# Fitting an antibody to a clostridial ferredoxin

The surface this antibody Fv covers is mostly helical, with aromatic and aliphatic side chains lying among lysine and arginine, plus some loop. It belongs to a ferredoxin from Clostridia, possibly just one domain. All structures here are computer models, and their binding effects are predicted rather than measured.

Target: MTMNINEKKALYAFGCPNHQATIQRLRLLTALTPDPRTKKFFLNLIVKLSDDDMESRYTDFYYDVRIEMESTFFKGRKYEP

Starting antibody: VH: DVQLQESGPGLVKPSQSLSLTCTVTGYSISSGFILNWIRQFPGNKLEWMGYIYDFGIIFYNPSLKSRISITRDTSKNQFFLQLNSVTTEDTATYYCAIGFRGFDYWGQGTLVTVSA VL: DIVLTQSPTIMSVSPGEKVTLTCSASSSNILAEYYWYQQKPGSSPKVWIYSTSNLASGVPARFSGSGSGTSYSLTISSMEAEDAASYFCLQSLVESRTFGGGTKLELK

Modelled complex:
Amino acid sequence: MTMNINEKKALYAFGCPNHQATIQRLRLLTALTPDPRTKKFFLNLIVKLSDDDMESRYTDFYYDVRIEMESTFFKGRKYEP
Amino acid sequence: DVQLQESGPGLVKPSQSLSLTCTVTGYSISSGFILNWIRQFPGNKLEWMGYIYDFGIIFYNPSLKSRISITRDTSKNQFFLQLNSVTTEDTATYYCAIGFRGFDYWGQGTLVTVSA
Amino acid sequence: DIVLTQSPTIMSVSPGEKVTLTCSASSSNILAEYYWYQQKPGSSPKVWIYSTSNLASGVPARFSGSGSGTSYSLTISSMEAEDAASYFCLQSLVESRTFGGGTKLELK
């Protein structure tokens, strides 16, 4: 399963290491968000995270995203464009 | 390097509005970070005031909800705080802060004093 | 409304001693994440610990975080002079963030 950079940023910003808690956090965010395009973005992310094989590998995937964001966007504790 | 700088009046009279600008350099504010305003009162207590995120997602501290507005201008790479109907209780150092996991980058802070 | 209580307001500790700072939430929320921030006089706060137990980049290994439910802590295995600062806990939800009142950690 492939996530684009905006999905990874959202997961890093709003997710956590626990798969079910991440899904619940994103569902709450989706419900509280009035803009239809934003709702669709988060709903699509939830669908990707709800893939049948994701539960067993989610925590490893989450930490891989964290390492990527911290290595790529926080080089020397800086954000790069 | 990512840098944030708060700007705006340091002195505001009671009942007026407090308006602050956060100018961000070294990073585009449209790139998916959460853009926060936080204040620190005399005595060092911190209060999260609210945030704005991509797609126009905005959340405010419930204690401020009727008085606060957070907006952004991506063409200037700035985001803004407006706090209406201020009182002396709103005297504080105001910070802008951005990040994914919380508040990864902070401005230096700007003191706003509310007095007659 | 959630209240995060950090007591005591000031804690004095000798060099080399183990330090435990506590943060108590008025209620639990399984969707919440907890952070710690360090602030030195004249400076903005810095993220120190995120998601209960993860050290931010550049934080010395003598620091650790733990907790669950309503009770969270930051521990320094051996106090150093540079660790003297104020420490704030934060409860983070997608719709709101709440700071604790802070503990000022001083070197004896």

Numbering runs sequentially along each chain, without an antibody numbering scheme. The starting antibody is the first running best.

## Design 1

Heavy-chain Tyr53 rests against target Phe14, and heavy-chain Phe59 against target Leu29 and Leu32. Do p.Tyr53Lys and p.Phe59Leu push predicted affinity up or down?

Prediction: Down. No reliable pose emerges. Losing two rings from hydrophobic surface may be the cause, but the swaps cannot be separated.

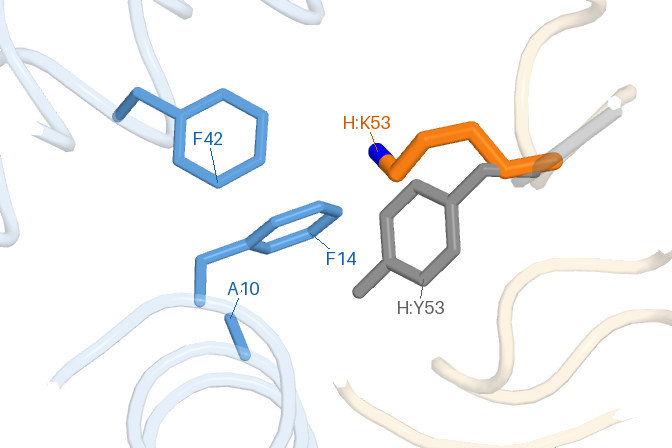
Heavy-chain p.Tyr53Lys, laid onto the earlier pose, with the old side chain gray, the new one orange, and target Ala10, Phe14 and Phe42 blue. These views use one predicted model apiece and draw its polar contacts as dashes; the text goes by what most predictions agree on, which may be fewer bonds.

## Design 2

Light-chain Tyr50, in the framework, touches target Arg66 and hydrogen-bonds to Glu70. Is p.Tyr50Thr a good or bad idea for binding?

Prediction: Neither, really; binding holds steady. Threonine makes no lasting contact, suggesting that tyrosine's interactions contribute little. The running best stays.

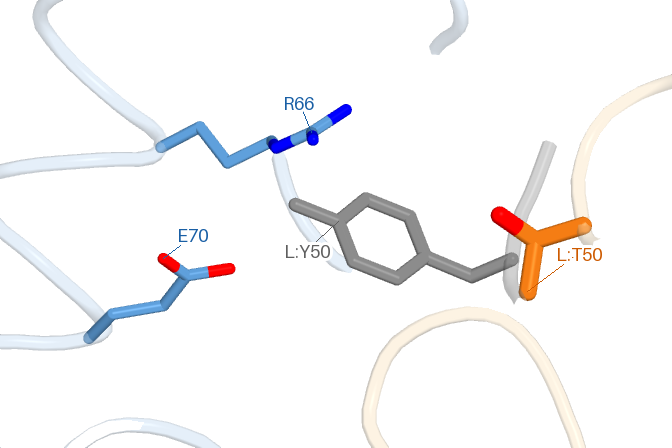
Light-chain p.Tyr50Thr with target Arg66 and Glu70.

## Design 3

Heavy-chain Tyr105, in CDR-H3, lies against target Phe74. Which word fits modelled binding after p.Tyr105Trp: stronger or weaker?

Prediction: Neither; about equal. The larger ring reaches target Tyr79 as well as Phe74, apparently without benefit. The swap is dropped.

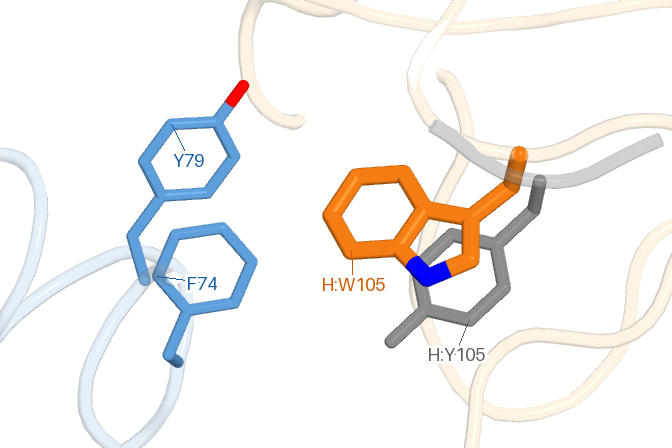
Heavy-chain p.Tyr105Trp with target Phe74 and Tyr79, the old binder laid onto the new pose.

## Design 4

Heavy-chain Tyr27, in CDR-H1, has no consistent target contact. Does p.Tyr27Ile make a better binder?

Prediction: No, it is much the same. Isoleucine meets target Phe74, while light-chain Leu31 loses its packing against target Arg25, perhaps an even trade. Tyr27 stays.

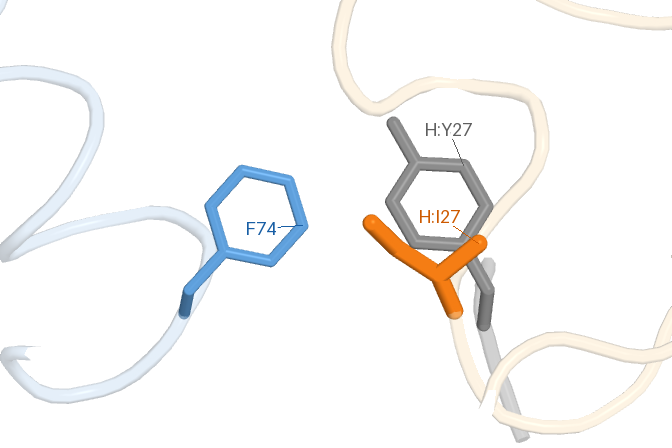
Heavy-chain p.Tyr27Ile with target Phe74, the old binder laid onto the new pose.

## Design 5

Heavy-chain Gly32, in CDR-H1, makes no stable contact, while heavy-chain Phe55, in CDR-H2, touches target Thr38 and Phe41. Is p.Gly32Pro with p.Phe55Trp worth pursuing for binding?

Prediction: Yes, it binds better and becomes the running best. Proline nestles against target Lys9, Tyr12 and Phe73, and tryptophan spans Asn6, Ala10, Phe41 and Phe42. Heavy-chain Ser31 also reaches target Phe73. A stiffer loop and a broader ring could each help.

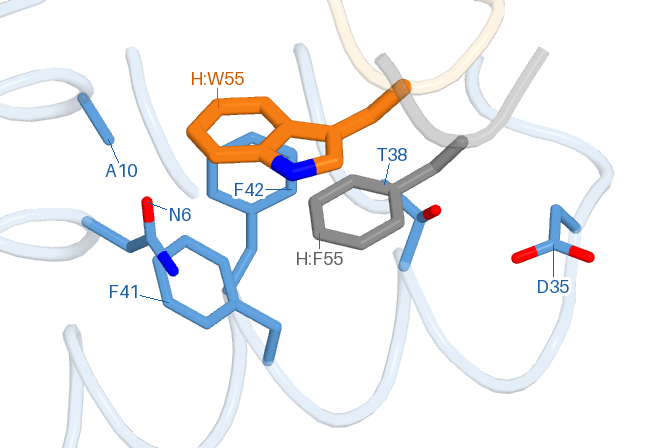
Heavy-chain p.Phe55Trp with target Asn6, Ala10, Thr38, Phe41 and Phe42.

## Design 6

Heavy-chain Pro32 touches target Lys9, Tyr12 and Phe73, and heavy-chain Ile34 touches target Phe14. Would p.Pro32Gly with p.Ile34Pro be preferred over the running best for engaging the target?

Prediction: No, the running best binds better. Gly32 only grazes target Lys9 and Ala13, and Pro34 holds no contact. The lost packing probably outweighs new contacts from heavy-chain Phe33 and Phe103.

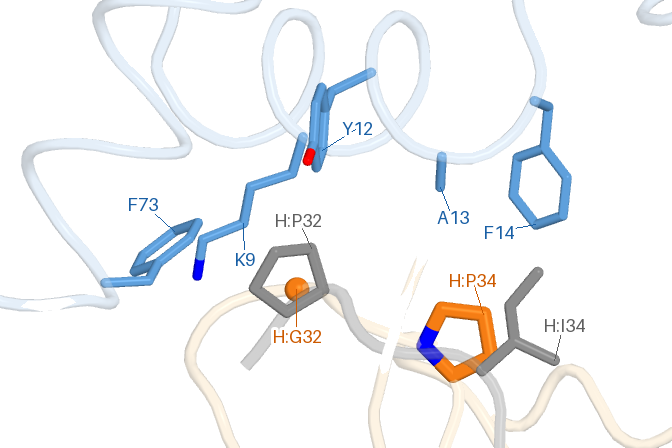
Heavy-chain p.Pro32Gly and p.Ile34Pro with target Lys9, Tyr12, Ala13, Phe14 and Phe73.

## Design 7

Heavy-chain Tyr53, in CDR-H2, now sits against target Ala13 and Phe14. Does p.Tyr53Phe move predicted affinity up or down?

Prediction: Up, giving a new running best. The contacts are unchanged and do not explain the gain. Possibly this nonpolar patch prefers a ring with no hydroxyl to bury.

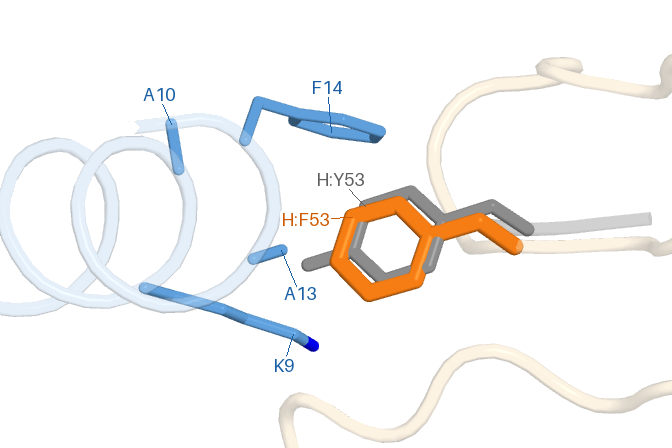
Heavy-chain p.Tyr53Phe with target Lys9, Ala10, Ala13 and Phe14.

## Design 8

Heavy-chain Pro32 lies against target Lys9, Tyr12 and Phe73. Light-chain Leu31, in CDR-L1, touches target Ala21, Gln24 and Arg25, with a backbone hydrogen bond to Arg25. For binding, is p.Pro32Val with p.Leu31Asp a good or bad idea?

Prediction: Bad idea; binding drops sharply, and the pair is discarded. The pose moves, valine keeps only target Lys9, and aspartate finds no lasting partner despite arginine's opposite charge. Lost nonpolar packing at either site could be responsible.

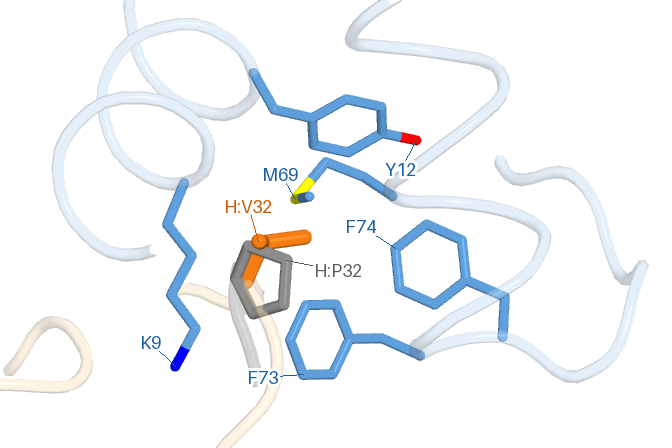
Heavy-chain p.Pro32Val with target Lys9, Tyr12, Met69, Phe73 and Phe74.

## Design 9

Heavy-chain Asp54, in CDR-H2, forms a salt bridge with target Lys9. Is modelled binding stronger or weaker after p.Asp54Tyr?

Prediction: Much weaker, so Asp54 stays. Tyrosine loses the bridge and makes no consistent contact in return. As this swap comes alone, it suggests that the charge pair matters greatly.

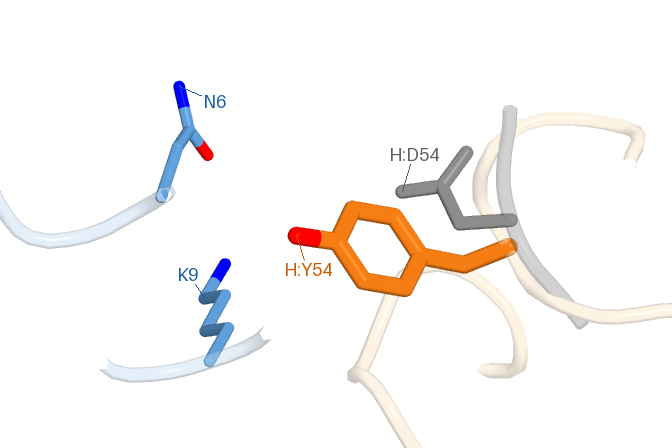
Heavy-chain p.Asp54Tyr with target Asn6 and Lys9.

## Design 10

Heavy-chain Ser31 touches target Phe73, and heavy-chain Phe100, in CDR-H3, touches target Tyr12 and Ala13. Do p.Ser31Gly and p.Phe100Tyr make a better binder?

Prediction: Yes, and both carry forward. Glycine just brushes target Lys9 and Phe73. Tyrosine lies against target Tyr12, Arg66 and Tyr79 and hydrogen-bonds to Tyr62 and the Gly15 backbone. Heavy-chain Trp55 also gains a backbone hydrogen bond to target Thr38. Polar partners for the added hydroxyl are a plausible explanation, though neither swap is tested alone.

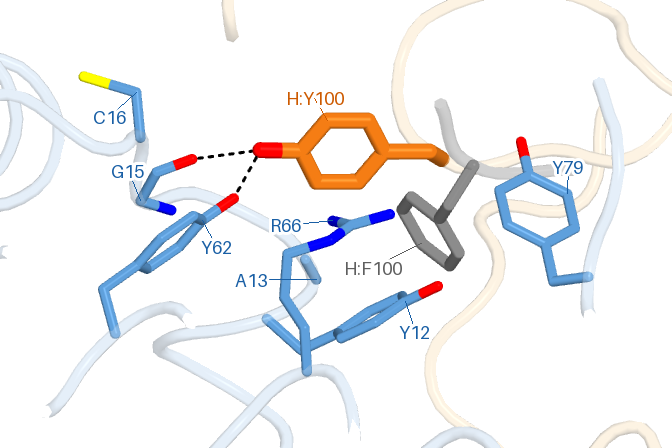
Heavy-chain p.Phe100Tyr with target Tyr12, Gly15, Tyr62, Arg66 and Tyr79.

## Design 11

Heavy-chain Arg101 hydrogen-bonds to the target's Gly15 backbone, close to the like charge of Arg25. Heavy-chain Tyr105 now touches target Tyr79. Is p.Arg101Lys with p.Tyr105Phe worth pursuing for binding?

Prediction: Yes, it binds better and takes over as the running best. Lysine keeps both the bond and the unfavorable neighbor. Phenylalanine touches target Phe74 and Tyr79, but so did tryptophan in design 3, without a gain. The contacts leave this improvement largely unexplained.

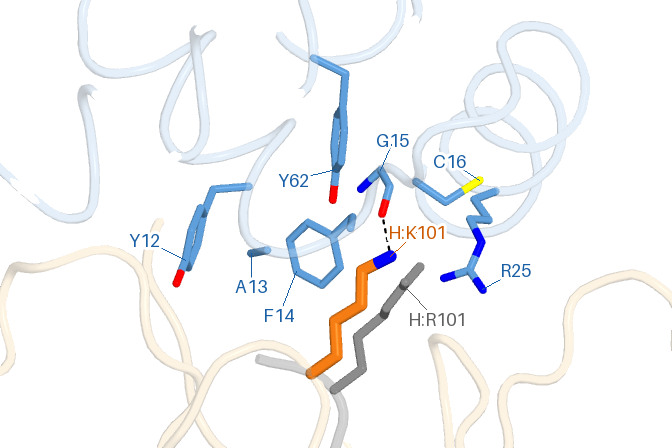
Heavy-chain p.Arg101Lys with target Tyr12, Gly15, Arg25 and Tyr62.

## Design 12

Heavy-chain Tyr100 touches target Tyr12, Arg66 and Tyr79 and hydrogen-bonds to Tyr62. Light-chain Tyr50 now rests on target Pro81. Would p.Tyr100Gln with p.Tyr50Phe engage the target better than the running best?

Prediction: No; neither has the edge, and the running best stays. Phe50 keeps target Pro81. Glutamine still touches target Tyr12 and bonds to Tyr62, adding a bond to the Tyr12 backbone, so hydrogen bonding may make up for the missing ring. Light-chain Glu33 loses its salt bridge to target Arg25.

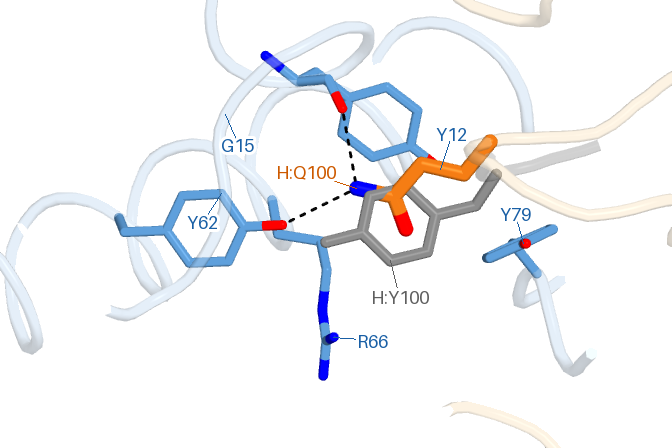
Heavy-chain p.Tyr100Gln with target Tyr12, Gly15, Tyr62, Arg66 and Tyr79.

## Design 13

Heavy-chain Phe105 lies against target Phe74 and Tyr79. Light-chain Leu31 touches target Gln24 and bonds through its backbone to Arg25. Do p.Phe105Gly and p.Leu31Val send predicted affinity up or down?

Prediction: Far down, and neither is kept. Valine preserves leucine's contacts, but glycine hardly reaches target Tyr79. The pose changes, and heavy-chain Phe33 loses target Tyr12 and Tyr79. The missing ring is the likelier cause, though it is not isolated.

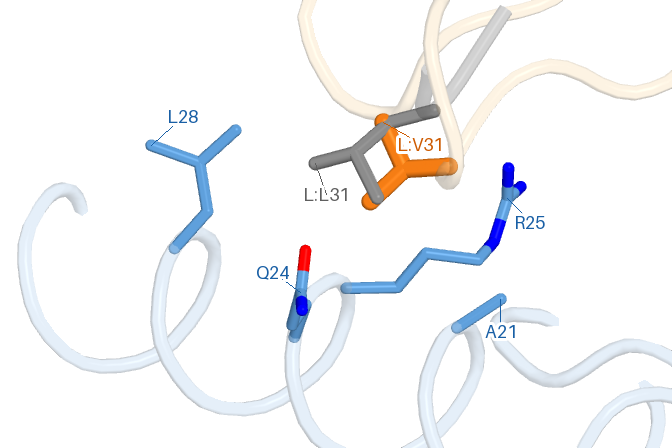
Light-chain p.Leu31Val with target Ala21, Gln24, Arg25 and Leu28.

## Design 14

Light-chain Tyr50 touches target Pro81, the last residue shown. Is p.Tyr50Arg a good or bad idea for binding?

Prediction: Neither; binding stays about level, and Tyr50 remains. Arginine touches target Pro81 and bonds to its backbone, while heavy-chain Tyr100 loses target Tyr79. Together with the threonine and phenylalanine results, this suggests a tolerant position.

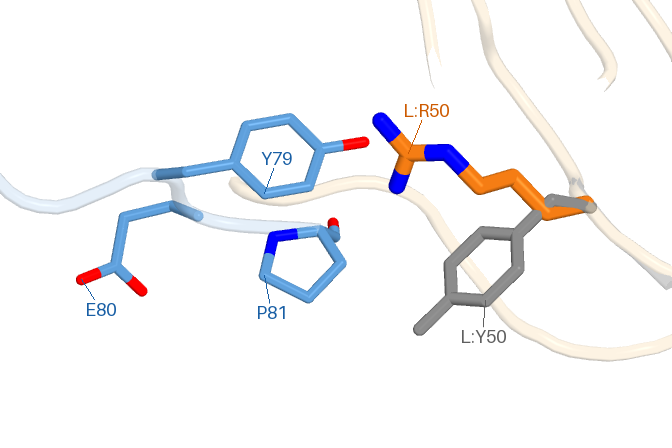
Light-chain p.Tyr50Arg with target Tyr79, Glu80 and Pro81.

## Design 15

Light-chain Tyr34, in CDR-L1, has no persistent target contact. Is modelled binding stronger or weaker after p.Tyr34Ile?

Prediction: Neither; roughly equal, so the swap is dropped. Isoleucine also stays clear of the target, which probably explains why little changes.

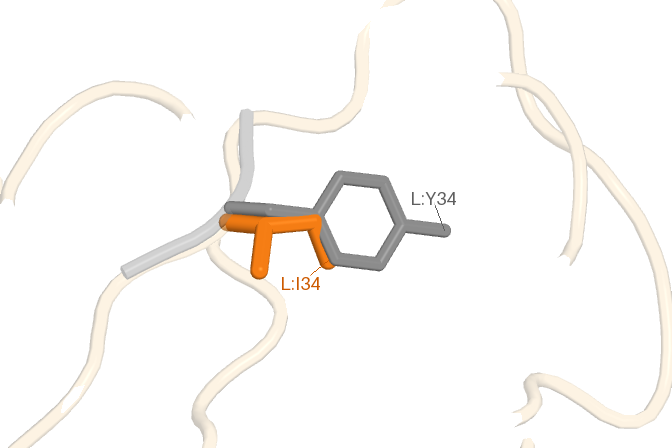
Light-chain p.Tyr34Ile, with no target residue near enough to draw.

## What this target wants

Design 11 is the overall best, predicted to bind far better than the start, with a confidently modelled interface. All its swaps are in the heavy chain: p.Ser31Gly, p.Gly32Pro, p.Tyr53Phe, p.Phe55Trp, p.Phe100Tyr, p.Arg101Lys and p.Tyr105Phe.

Final antibody: VH: DVQLQESGPGLVKPSQSLSLTCTVTGYSISGPFILNWIRQFPGNKLEWMGYIFDWGIIFYNPSLKSRISITRDTSKNQFFLQLNSVTTEDTATYYCAIGYKGFDFWGQGTLVTVSA VL: DIVLTQSPTIMSVSPGEKVTLTCSASSSNILAEYYWYQQKPGSSPKVWIYSTSNLASGVPARFSGSGSGTSYSLTISSMEAEDAASYFCLQSLVESRTFGGGTKLELK

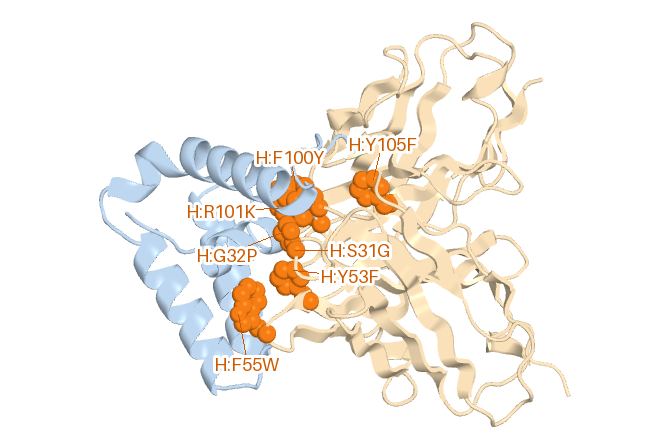
The final complex, with the target pale blue, the binder pale orange, and side chains that differ from the start as orange spheres.

The predictions favor a largely hydrophobic heavy-chain surface with well-placed polar groups. Single swaps give the clearest evidence: Asp54 opposite target Lys9, and phenylalanine over tyrosine at position 53, against target Ala13 and Phe14.

Paired swaps support heavy-chain Pro32 against target Lys9, Tyr12 and Phe73, Trp55 beside target Phe41, and a ring at 105 over target Phe74 and Tyr79. Heavy-chain position 100 seems to suit a side chain that can hydrogen-bond to target Tyr62. Heavy-chain Ile57 and Phe59 cover target Leu29, while light-chain Leu31 and Glu33 meet target Arg25, though none is varied alone.

Light-chain positions 34 and 50 and heavy-chain position 27 appear tolerant, with little to gain from the swaps tried. The predictions argue against giving up the salt bridge to target Lys9 and, less directly, against replacing heavy-chain Pro32, stripping rings from the hydrophobic patches, or putting charge at heavy-chain 53 or light-chain 31.